Student: A leucine on one target loop sits ringed by antibody side chains. What are we looking at? These are the sequences.

Target: MVEQGNILGDLIVSDRYELLGMCTGNVIVQRNSVLYLYGIVSKSITLEPGSKAFIQGIVGGDIINNGGHYSITGSVLGNIIEPSEIE

Starting antibody: VH: DVQLVESGGGLVQPGGSLRLSCTVSGITYSRYLTTWVRQAPGKGLEYIGYIASSGNTGYADSVKGRFTISKDTSKNTVYLQMNSLRAEDTAVYYCARGDTPEFYMDLWGQGTLVTVSS VL: DIQMTQSPSTLSASVGDRVTITCQSSQNLLSNLLISWYQQKPGKAPKLLIYWLSNLESGVPSRFSGSGSGTEFTLTISSLQPDDFATYYCAGLHNKPMWTFGQGTKLEIK

Computed backbone of the complex, before any changes:
């Protein structure tokens, strides 16, 4: 999915998603799904197990990592919250 | 109600330093940006920099390396440390705040005047 | 870096007139929702009028509206009132996040 427009409210990412515009809410990257963020997420990104996020744009809130992977070349204005180490 | 109050402005010589304060009264947002914006006499608004509630900062090129933004969360206060001041830094300095989800400045202080002059 | 250019720099109009102020960015923004408009009266701090391109801030009269696309954005006052005498600024957020203000438009009421 390639999204060049704005999303008003939350976004649930399944499979492969490229966001070039702005999401005004939170983003949940579902299990085994991939987000490419070129634009803006106003709030937080939550990474479910096995998910990936490649963040080149701006995240206004936190990265909440529940078992995914991320790379940040852009800006995250909030905190990066990692999972409790269970292993 | 949330209010922003700047303080610490005054007259300072070129090359000098000054620290401005921005004190927040009332209930704070859980996620916010505090920005500094200045306005030279008879001129428009100029963005200076920000500090996020996480502590992350950024600066305009015109002040990078000379100005530092910091915070003391126990005092609900953001600071603008200005070093190596120049005549062109003469301005009213505003602090402004907004929720990060919205990326605009809905709360502004009254401003504090900084004059850099021999 | 992105520059925001407002036109006109000064605008004179009569009460009841429809006025339009234009703001142009030197490059595409990541989103047109990153445009906001501020009103400033002499000796006062700026006041937010419009956020997310076209949303009115609470307490702002409905005669104010915002629009735009691409690199060109407008603030419109449908029927100018005496209280609207002020300077108006557009602001855009771009990457790194860095806000850039237009140079301002002084609205003078005849």
């Amino acid at each position: 999915m390639v999204e060049q427009g704005n999303i008003l409210g939350d976004l649930i990412v399944s499979d492969r998603y490229e966001l070039l515009g702005m999401c005004t809410g939170n983003v949940i990257v579902q299990r085994n799904s991939v987000l490419y963020l070129y634009g803006i997420v106003s709030k937080s990104i939550t990474l479910e197990p096995g998910s990936k996020a490649f963040i080149q744009g701006i995240v206004g809130g936190d990265i909440i990592n529940n078992g995914g992977h991320y790379s940040i070349t852009g800006s995250v204005l909030g905190n990066i919250i990692e999972p409790s180490e269970i292993e | 109600d949330v209010q922003l109050v700047e303080s610490g402005g005054g007259l300072v010589q070129p090359g000098g330093s000054l620290r401005l304060s921005c004190t927040v009264s009332g209930i704070t947002y859980s996620r916010y940006l505090t920005t500094w914006v200045r306005q030279a006499p008879g001129k428009g608004l100029e963005y200076i920099g920000y500090i996020a509630s996480s502590g992350n900062t950024g600066y305009a090129d015109s002040v990078k390396g000379r100005f530092t933004i910091s915070k003391d969360t126990s005092k609900n206060t953001v600071y603008l440390q200005m070093n190596s001041l120049r005549a062109e830094d003469t301005a009213v300095y505003y602090c402004a705040r907004g929720d990060t989800p919205e990326f605009y400045m809905d709360l502004w202080g009254q401003g504090t005047l900084v004059t850099v002059s021999s | 870096d992105i520059q925001m250019t407002q036109s006109p720099s000064t605008l004179s109009a009569s009460v009841g007139d429809r006025v339009t102020i234009t703001c142009q960015s030197s490059q595409n923004l990541l989103s047109n929702l990153l445009i906001s408009w501020y009103q400033q009266k002499p000796g006062k701090a700026p006041k937010l009028l419009i956020y997310w391109l076209s949303n009115l801030e609470s307490g702002v009269p409905s005669r104010f509206s915002g629009s735009g696309s691409g690199t060109e954005f407008t603030l419109t006052i449908s029927s100018l009132q005496p209280d609207d005498f002020a300077t108006y600024y557009c602001a855009g957020l771009h990457n790194k996040p860095m806000w850039t203000f237009g140079q301002g438009t002084k609205l003078e009421i005849k």

Tutor: That is Leu77 of a polymer-forming cytoskeletal protein from Vibrio ishigakensis, numbering each chain sequentially. The antibody Fv also covers the target's hydrophobic Met22, Ile40 and Ile58. All structures and binding effects here are a model's estimates, not measurements.

Student: Do heavy-chain Pro101Ser and light-chain Glu57Gln and Pro97Val make a poorer binder?

Tutor: No, a better one is predicted, and it becomes the working design. Light-chain Val97 keeps proline's contact with target Leu77 and adds Ile58, plausibly covering more hydrophobic surface. Heavy-chain Ser101 retains the backbone hydrogen bond to target Ser42 and rests there instead of on Lys43. Light-chain position 57 makes no lasting contact. The credit cannot be divided.

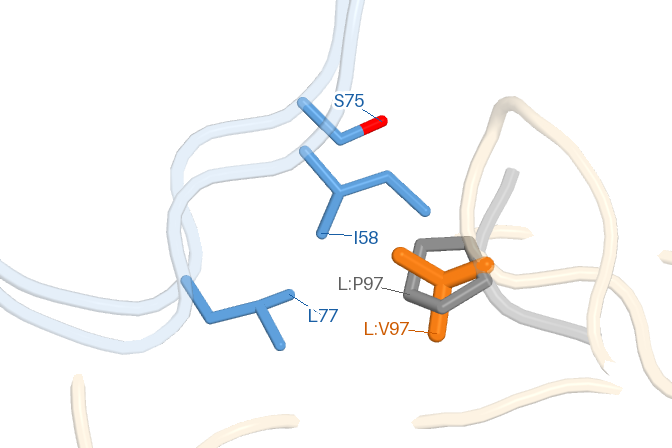
Light-chain Pro97Val, old side chain gray and new orange, with target Ile58, Ser75 and Leu77 in blue. The close-ups each come from a single predicted structure, whose polar contacts are dashed; the text follows the consensus of the predictions, so the two can differ.

Student: Is binding preserved with heavy-chain Asn56Lys and Phe103Tyr and light-chain Asn32Asp?

Tutor: No, predicted binding is reduced, so the working design stands. Heavy-chain Lys56 loses asparagine's hydrogen bonds to the target backbone at Val76 and Gly78. Heavy-chain Tyr103 bonds to target Gly60 but leaves Met22 and Leu77; its hydroxyl may suit this greasy patch poorly. Light-chain Asp32 still bonds to target Asn6.

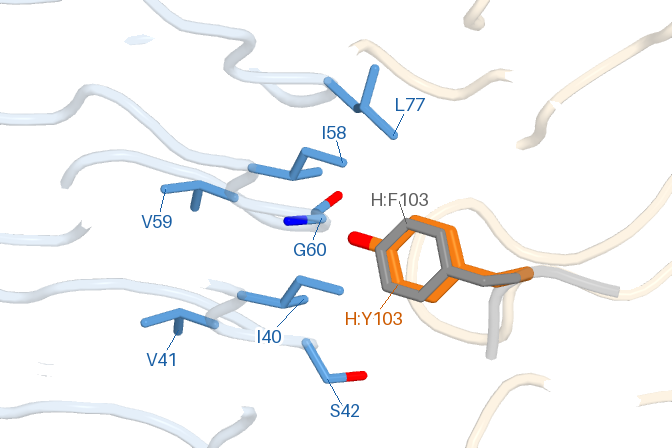
Heavy-chain Phe103Tyr among target Ile40, Ser42, Ile58, Gly60 and Leu77.

Student: Do heavy-chain Arg31Lys, Asn56Ser and Thr100Ser give a weaker or stronger partner?

Tutor: Stronger, by prediction, and all three carry forward. Lys31 keeps the salt bridge to target Asp62, and Ser100, like threonine, bonds to the target's Gly60 backbone and touches Leu77. Ser56 gives up asparagine's hydrogen bonds, so the contacts don't explain the gain.

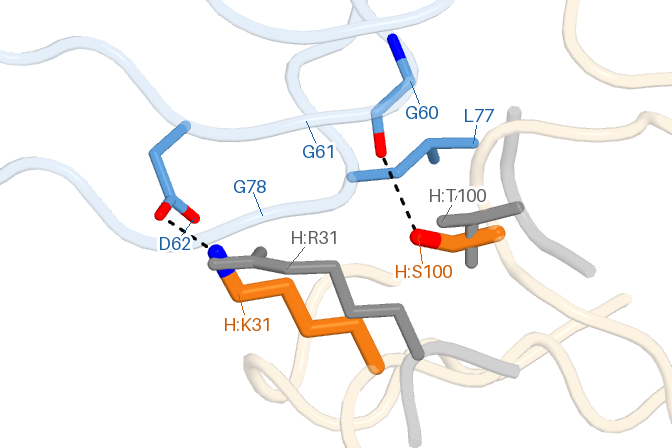
Heavy-chain Thr100Ser and Arg31Lys with target Gly60, Asp62 and Leu77.

Student: Is a design with heavy-chain Leu33Ile and Phe103Arg and light-chain Val97Phe a poorer binder?

Tutor: Yes, far poorer in the model, and it is dropped. Heavy-chain Phe103 lies against target Ile40, Ile58 and Leu77, whereas arginine finds no stable contact. The other substitutions keep their contacts, so the likeliest cause is offering a charge to a hydrophobic patch.

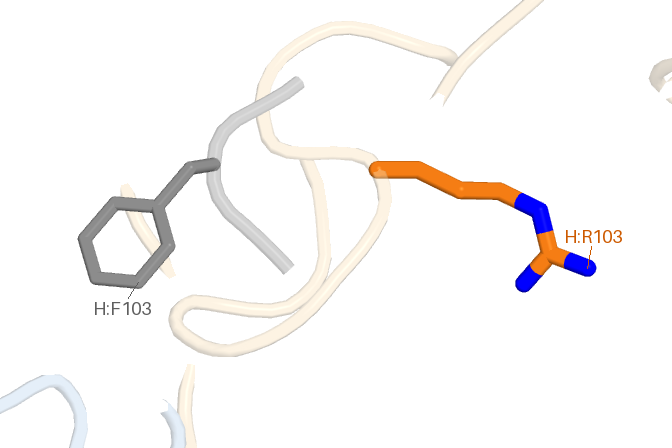
Heavy-chain Phe103Arg, with the old binder laid onto the new pose.

Student: Does binding hold with heavy-chain Ser100Thr and light-chain Leu93Trp?

Tutor: No, it is predicted to fall, and neither is kept. Heavy-chain Thr100 makes the same contacts as serine. Light-chain Trp93 presses on target Ile58, which leucine only grazes, but heavy-chain Ala52 and Phe103 lose target Leu77, and the bond to target Ser42 goes. The added bulk may displace neighbouring loops.

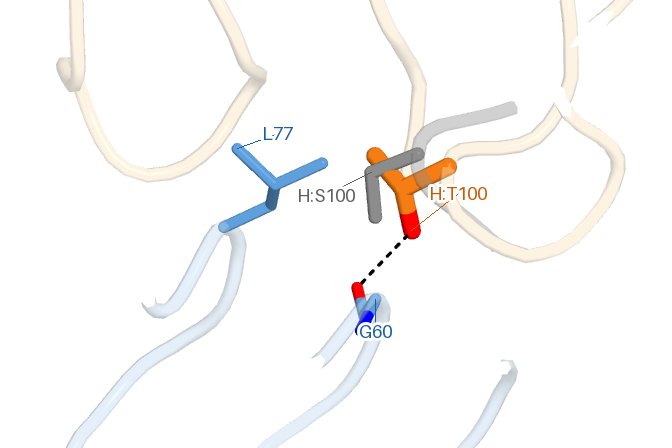
Heavy-chain Ser100Thr beside target Gly60 and Leu77.

Student: Weaker or stronger with light-chain Leu30Tyr and Trp52Thr?

Tutor: Apparently neither, as modelled, so the working design stays. Tyr30 keeps target Ile40 and trades Ile58 for Gly39, while Thr52 loses tryptophan's contacts with target Met22 and Thr24. New contacts elsewhere, including light-chain Leu34 against target Ile40, may compensate.

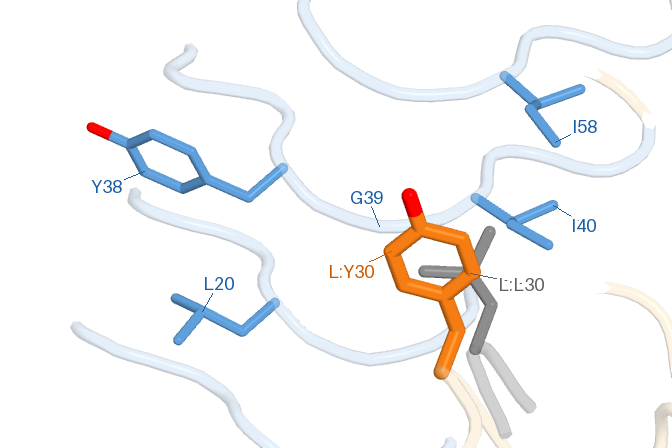
Light-chain Leu30Tyr near target Gly39, Ile40 and Ile58.

Student: Do light-chain Leu33Val and Lys96Arg make a poorer binder?

Tutor: Yes, a poorer one is expected, and both are set aside. Leu33 rests on target Asn6, which the shorter valine hardly reaches, and neighbouring light-chain Ser31 loses target Met22. Position 96 stays peripheral either way, so lost reach at 33 seems the likelier cause.

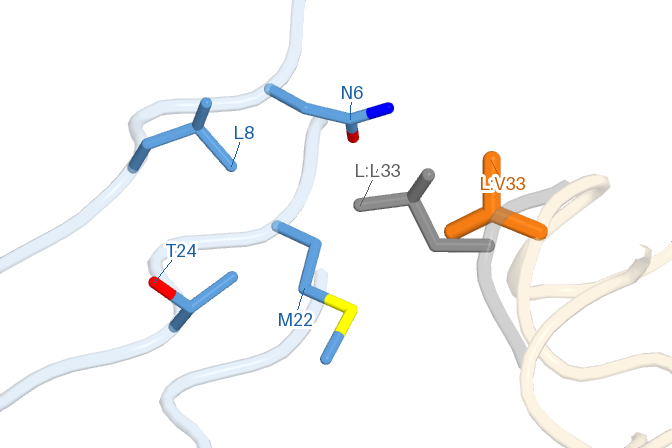
Light-chain Leu33Val with target Asn6, Leu8, Met22 and Thr24.

Student: Is binding preserved with heavy-chain Ser101Tyr and light-chain Leu33Pro?

Tutor: No, computed binding drops sharply, and neither stays. Heavy-chain Tyr101 leans on target Lys43 and Gly60, but the hydrogen bonds to target Ser42 and Gly60 disappear. Light-chain Pro33 loses target Asn6. A bulky ring and a backbone-constraining proline could each distort a loop.

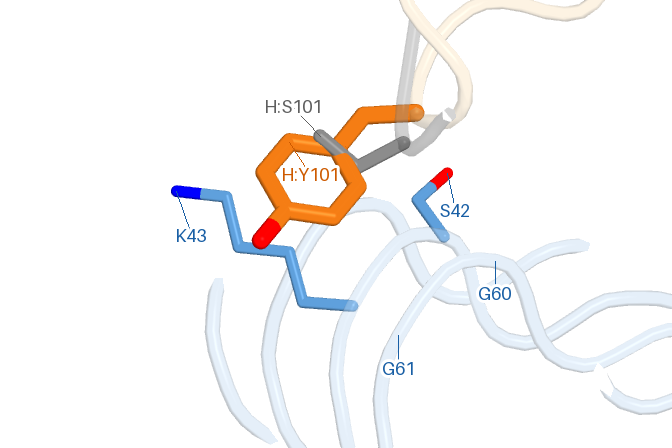
Heavy-chain Ser101Tyr with target Ser42, Lys43, Gly60 and Gly61.

Student: Do heavy-chain Met105Phe and light-chain Asn32Asp weaken or strengthen the pairing?

Tutor: They strengthen it, the prediction suggests, and both join the working design. Heavy-chain position 105 has no lasting target contact before or after, and light-chain position 32 only brushes target Asn6. Light-chain Leu93 gains target Ile58 as light-chain Val97 loses Leu77. Phenylalanine might brace the antibody internally, but the contacts leave the gain unexplained.

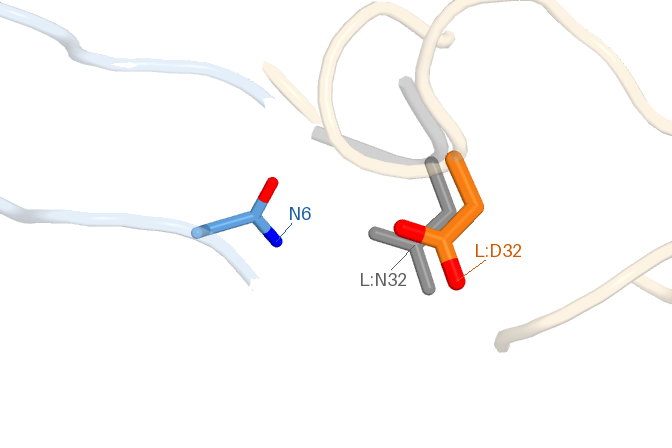
Light-chain Asn32Asp beside target Asn6.

Student: Is the binder poorer with heavy-chain Tyr50Ile, Ser100Asn and Ser101Gly?

Tutor: Yes, poorer by prediction, so none is kept. Ile50 loses the ring's contact with target Leu77. Asn100 keeps the bond to target Gly60 but swaps packing against Leu77 for a bond to its backbone. Gly101 still bonds to target Ser42. Thinner cover over Leu77, or a floppier loop, may be responsible.

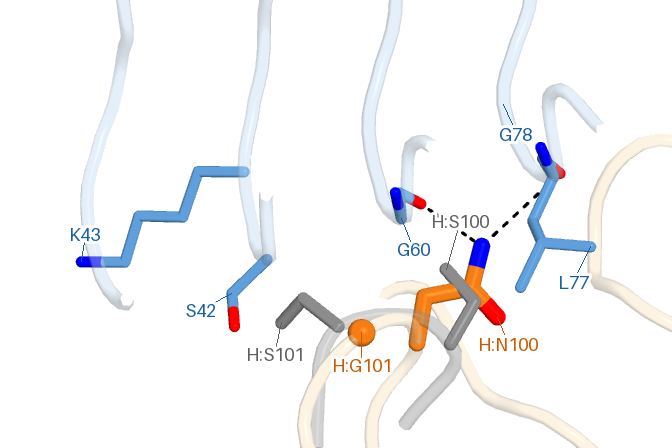
Heavy-chain Ser100Asn and Ser101Gly with target Ser42, Gly60 and Leu77.

Student: Does binding hold with heavy-chain Ser56Arg and light-chain Leu34Val and His94Gly?

Tutor: Yes, it is essentially preserved in the model, and the working design is unchanged. Unlike serine, heavy-chain Arg56 bonds to the target backbone at Val76 and Gly78 and lies against Leu77, though heavy-chain Phe103 loses that leucine. Light-chain Val34 keeps target Met22, and position 94 stays marginal. Extra hydrogen bonds need not pay, since they replace bonds to water.

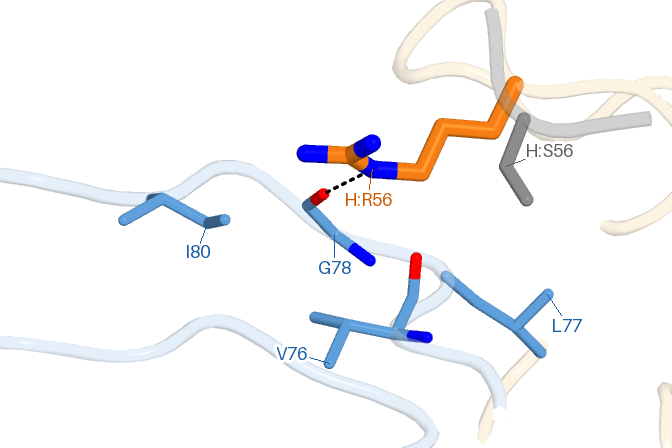
Heavy-chain Ser56Arg with target Val76, Leu77 and Gly78.

Student: Weaker or stronger with heavy-chain Tyr50Leu, Ser100Lys and Phe103Tyr?

Tutor: Far weaker, by prediction, and the design is discarded. All three original residues touch target Leu77, and Ser100 also bonds to target Gly60. The new complex is too uncertain for its contacts to be read, but disturbing that cluster together plausibly undoes the fit.

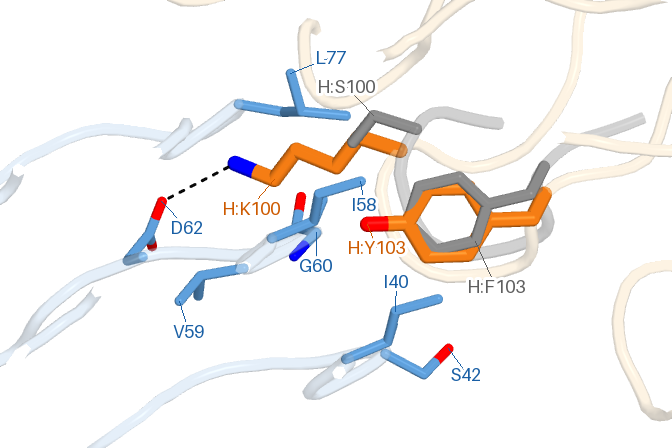
Heavy-chain Phe103Tyr and Ser100Lys with target Ile40, Ile58, Gly60 and Leu77.

Student: Do heavy-chain Ala52Ser and Thr57Ile and light-chain Leu34Val make a poorer binder?

Tutor: No, an equivalent one is predicted, and nothing carries forward. Heavy-chain Ser52 stays against target Leu77 and adds a bond to its backbone, while position 57 remains off the interface. Light-chain Val34 loosens from target Met22, and heavy-chain Phe103 loses Leu77, so gains and losses may cancel.

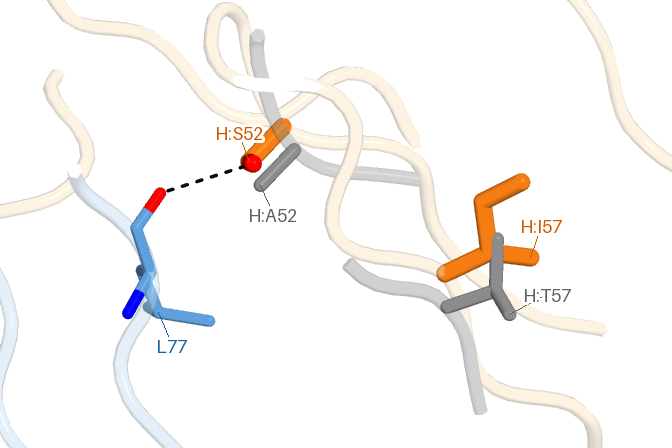
Heavy-chain Ala52Ser and Thr57Ile with target Leu77.

Student: Is binding preserved with heavy-chain Tyr50Pro and Ser100Lys and light-chain Asp32Met?

Tutor: No, it is expected to fall greatly, and the working design stands. The model cannot place this antibody reliably, so new contacts are unknown. Proline removes a ring from target Leu77, and lysine may be too long for serine's place beside target Gly60. Light-chain Asp32 has little direct contact to lose.

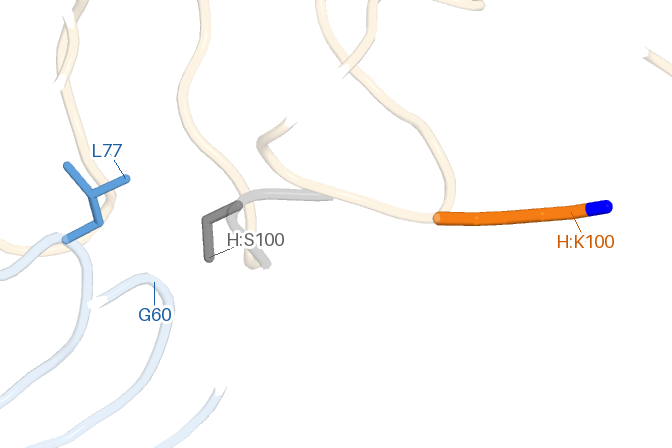
Heavy-chain Ser100Lys laid onto the earlier design's pose, with target Gly60 and Leu77.

Student: Do light-chain Leu30Val, Ser31Asp and Leu33Phe give a weaker or stronger partner?

Tutor: Much weaker, as computed, so none is adopted. Val30 keeps target Ile40 but loses Ile58, Asp31 trades target Met22 for a bond to Asn6, and Phe33 keeps Met22 but loses Asn6. Light-chain Trp52 also leaves target Met22 and Thr24. Similar losses at 30 and 52 are tolerated in an earlier design, which points tentatively to 31 and 33.

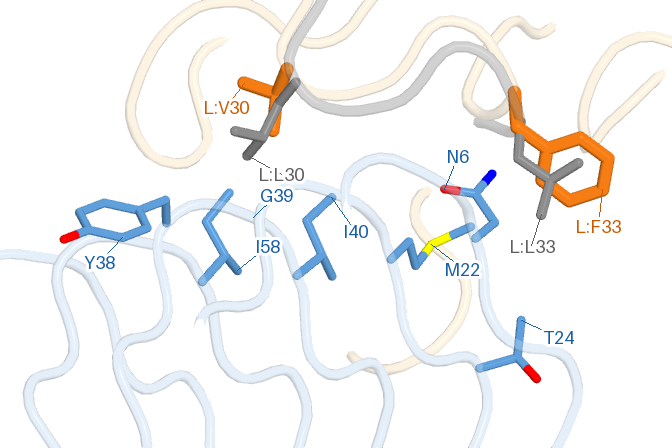
Light-chain Leu30Val and Leu33Phe with target Asn6, Met22, Ile40 and Ile58.

Student: Which design comes out best overall?

Tutor: The one with heavy-chain Arg31Lys, Asn56Ser, Thr100Ser, Pro101Ser and Met105Phe, plus light-chain Asn32Asp, Glu57Gln and Pro97Val. It is predicted to bind far better than the start, with a confidently modelled interface.

Its sequence: VH: DVQLVESGGGLVQPGGSLRLSCTVSGITYSKYLTTWVRQAPGKGLEYIGYIASSGSTGYADSVKGRFTISKDTSKNTVYLQMNSLRAEDTAVYYCARGDSSEFYFDLWGQGTLVTVSS VL: DIQMTQSPSTLSASVGDRVTITCQSSQNLLSDLLISWYQQKPGKAPKLLIYWLSNLQSGVPSRFSGSGSGTEFTLTISSLQPDDFATYYCAGLHNKVMWTFGQGTKLEIK

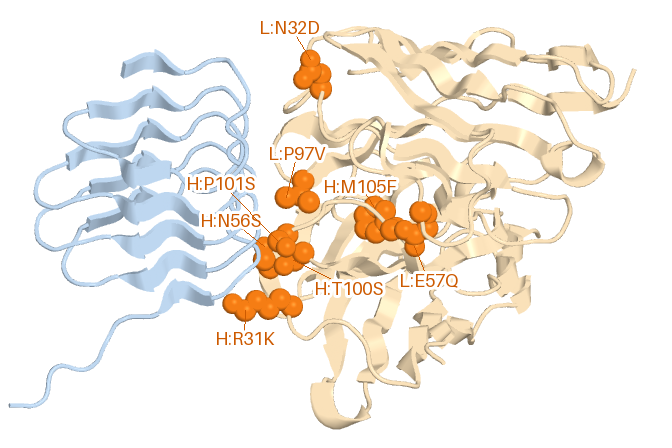
The final complex, target pale blue and binder pale orange, with side chains that differ from the start as orange spheres.

Student: So what does this target want from a binder?

Tutor: The predictions favor hydrophobic cover at the centre: heavy-chain Phe103 across target Ile40, Ile58 and Leu77, with heavy-chain Leu33, Tyr50 and a small residue at 52 around that leucine. They favor serines at heavy-chain 100 and 101, bonding to target Gly60 and Ser42, and retain a positive heavy-chain residue 31 facing target Asp62. In the light chain, they favor Leu33 against target Asn6 and Met22, with moderate aliphatic side chains at 93 and 97 on target Ile58.

Light-chain 34 and 52 look more forgiving. Designs fare worse with tyrosine or arginine at heavy-chain 103, bulk at heavy-chain 100 or 101, or replacements for heavy-chain Tyr50 or light-chain Leu33. Because the substitutions always come in groups, each of these preferences remains an inference.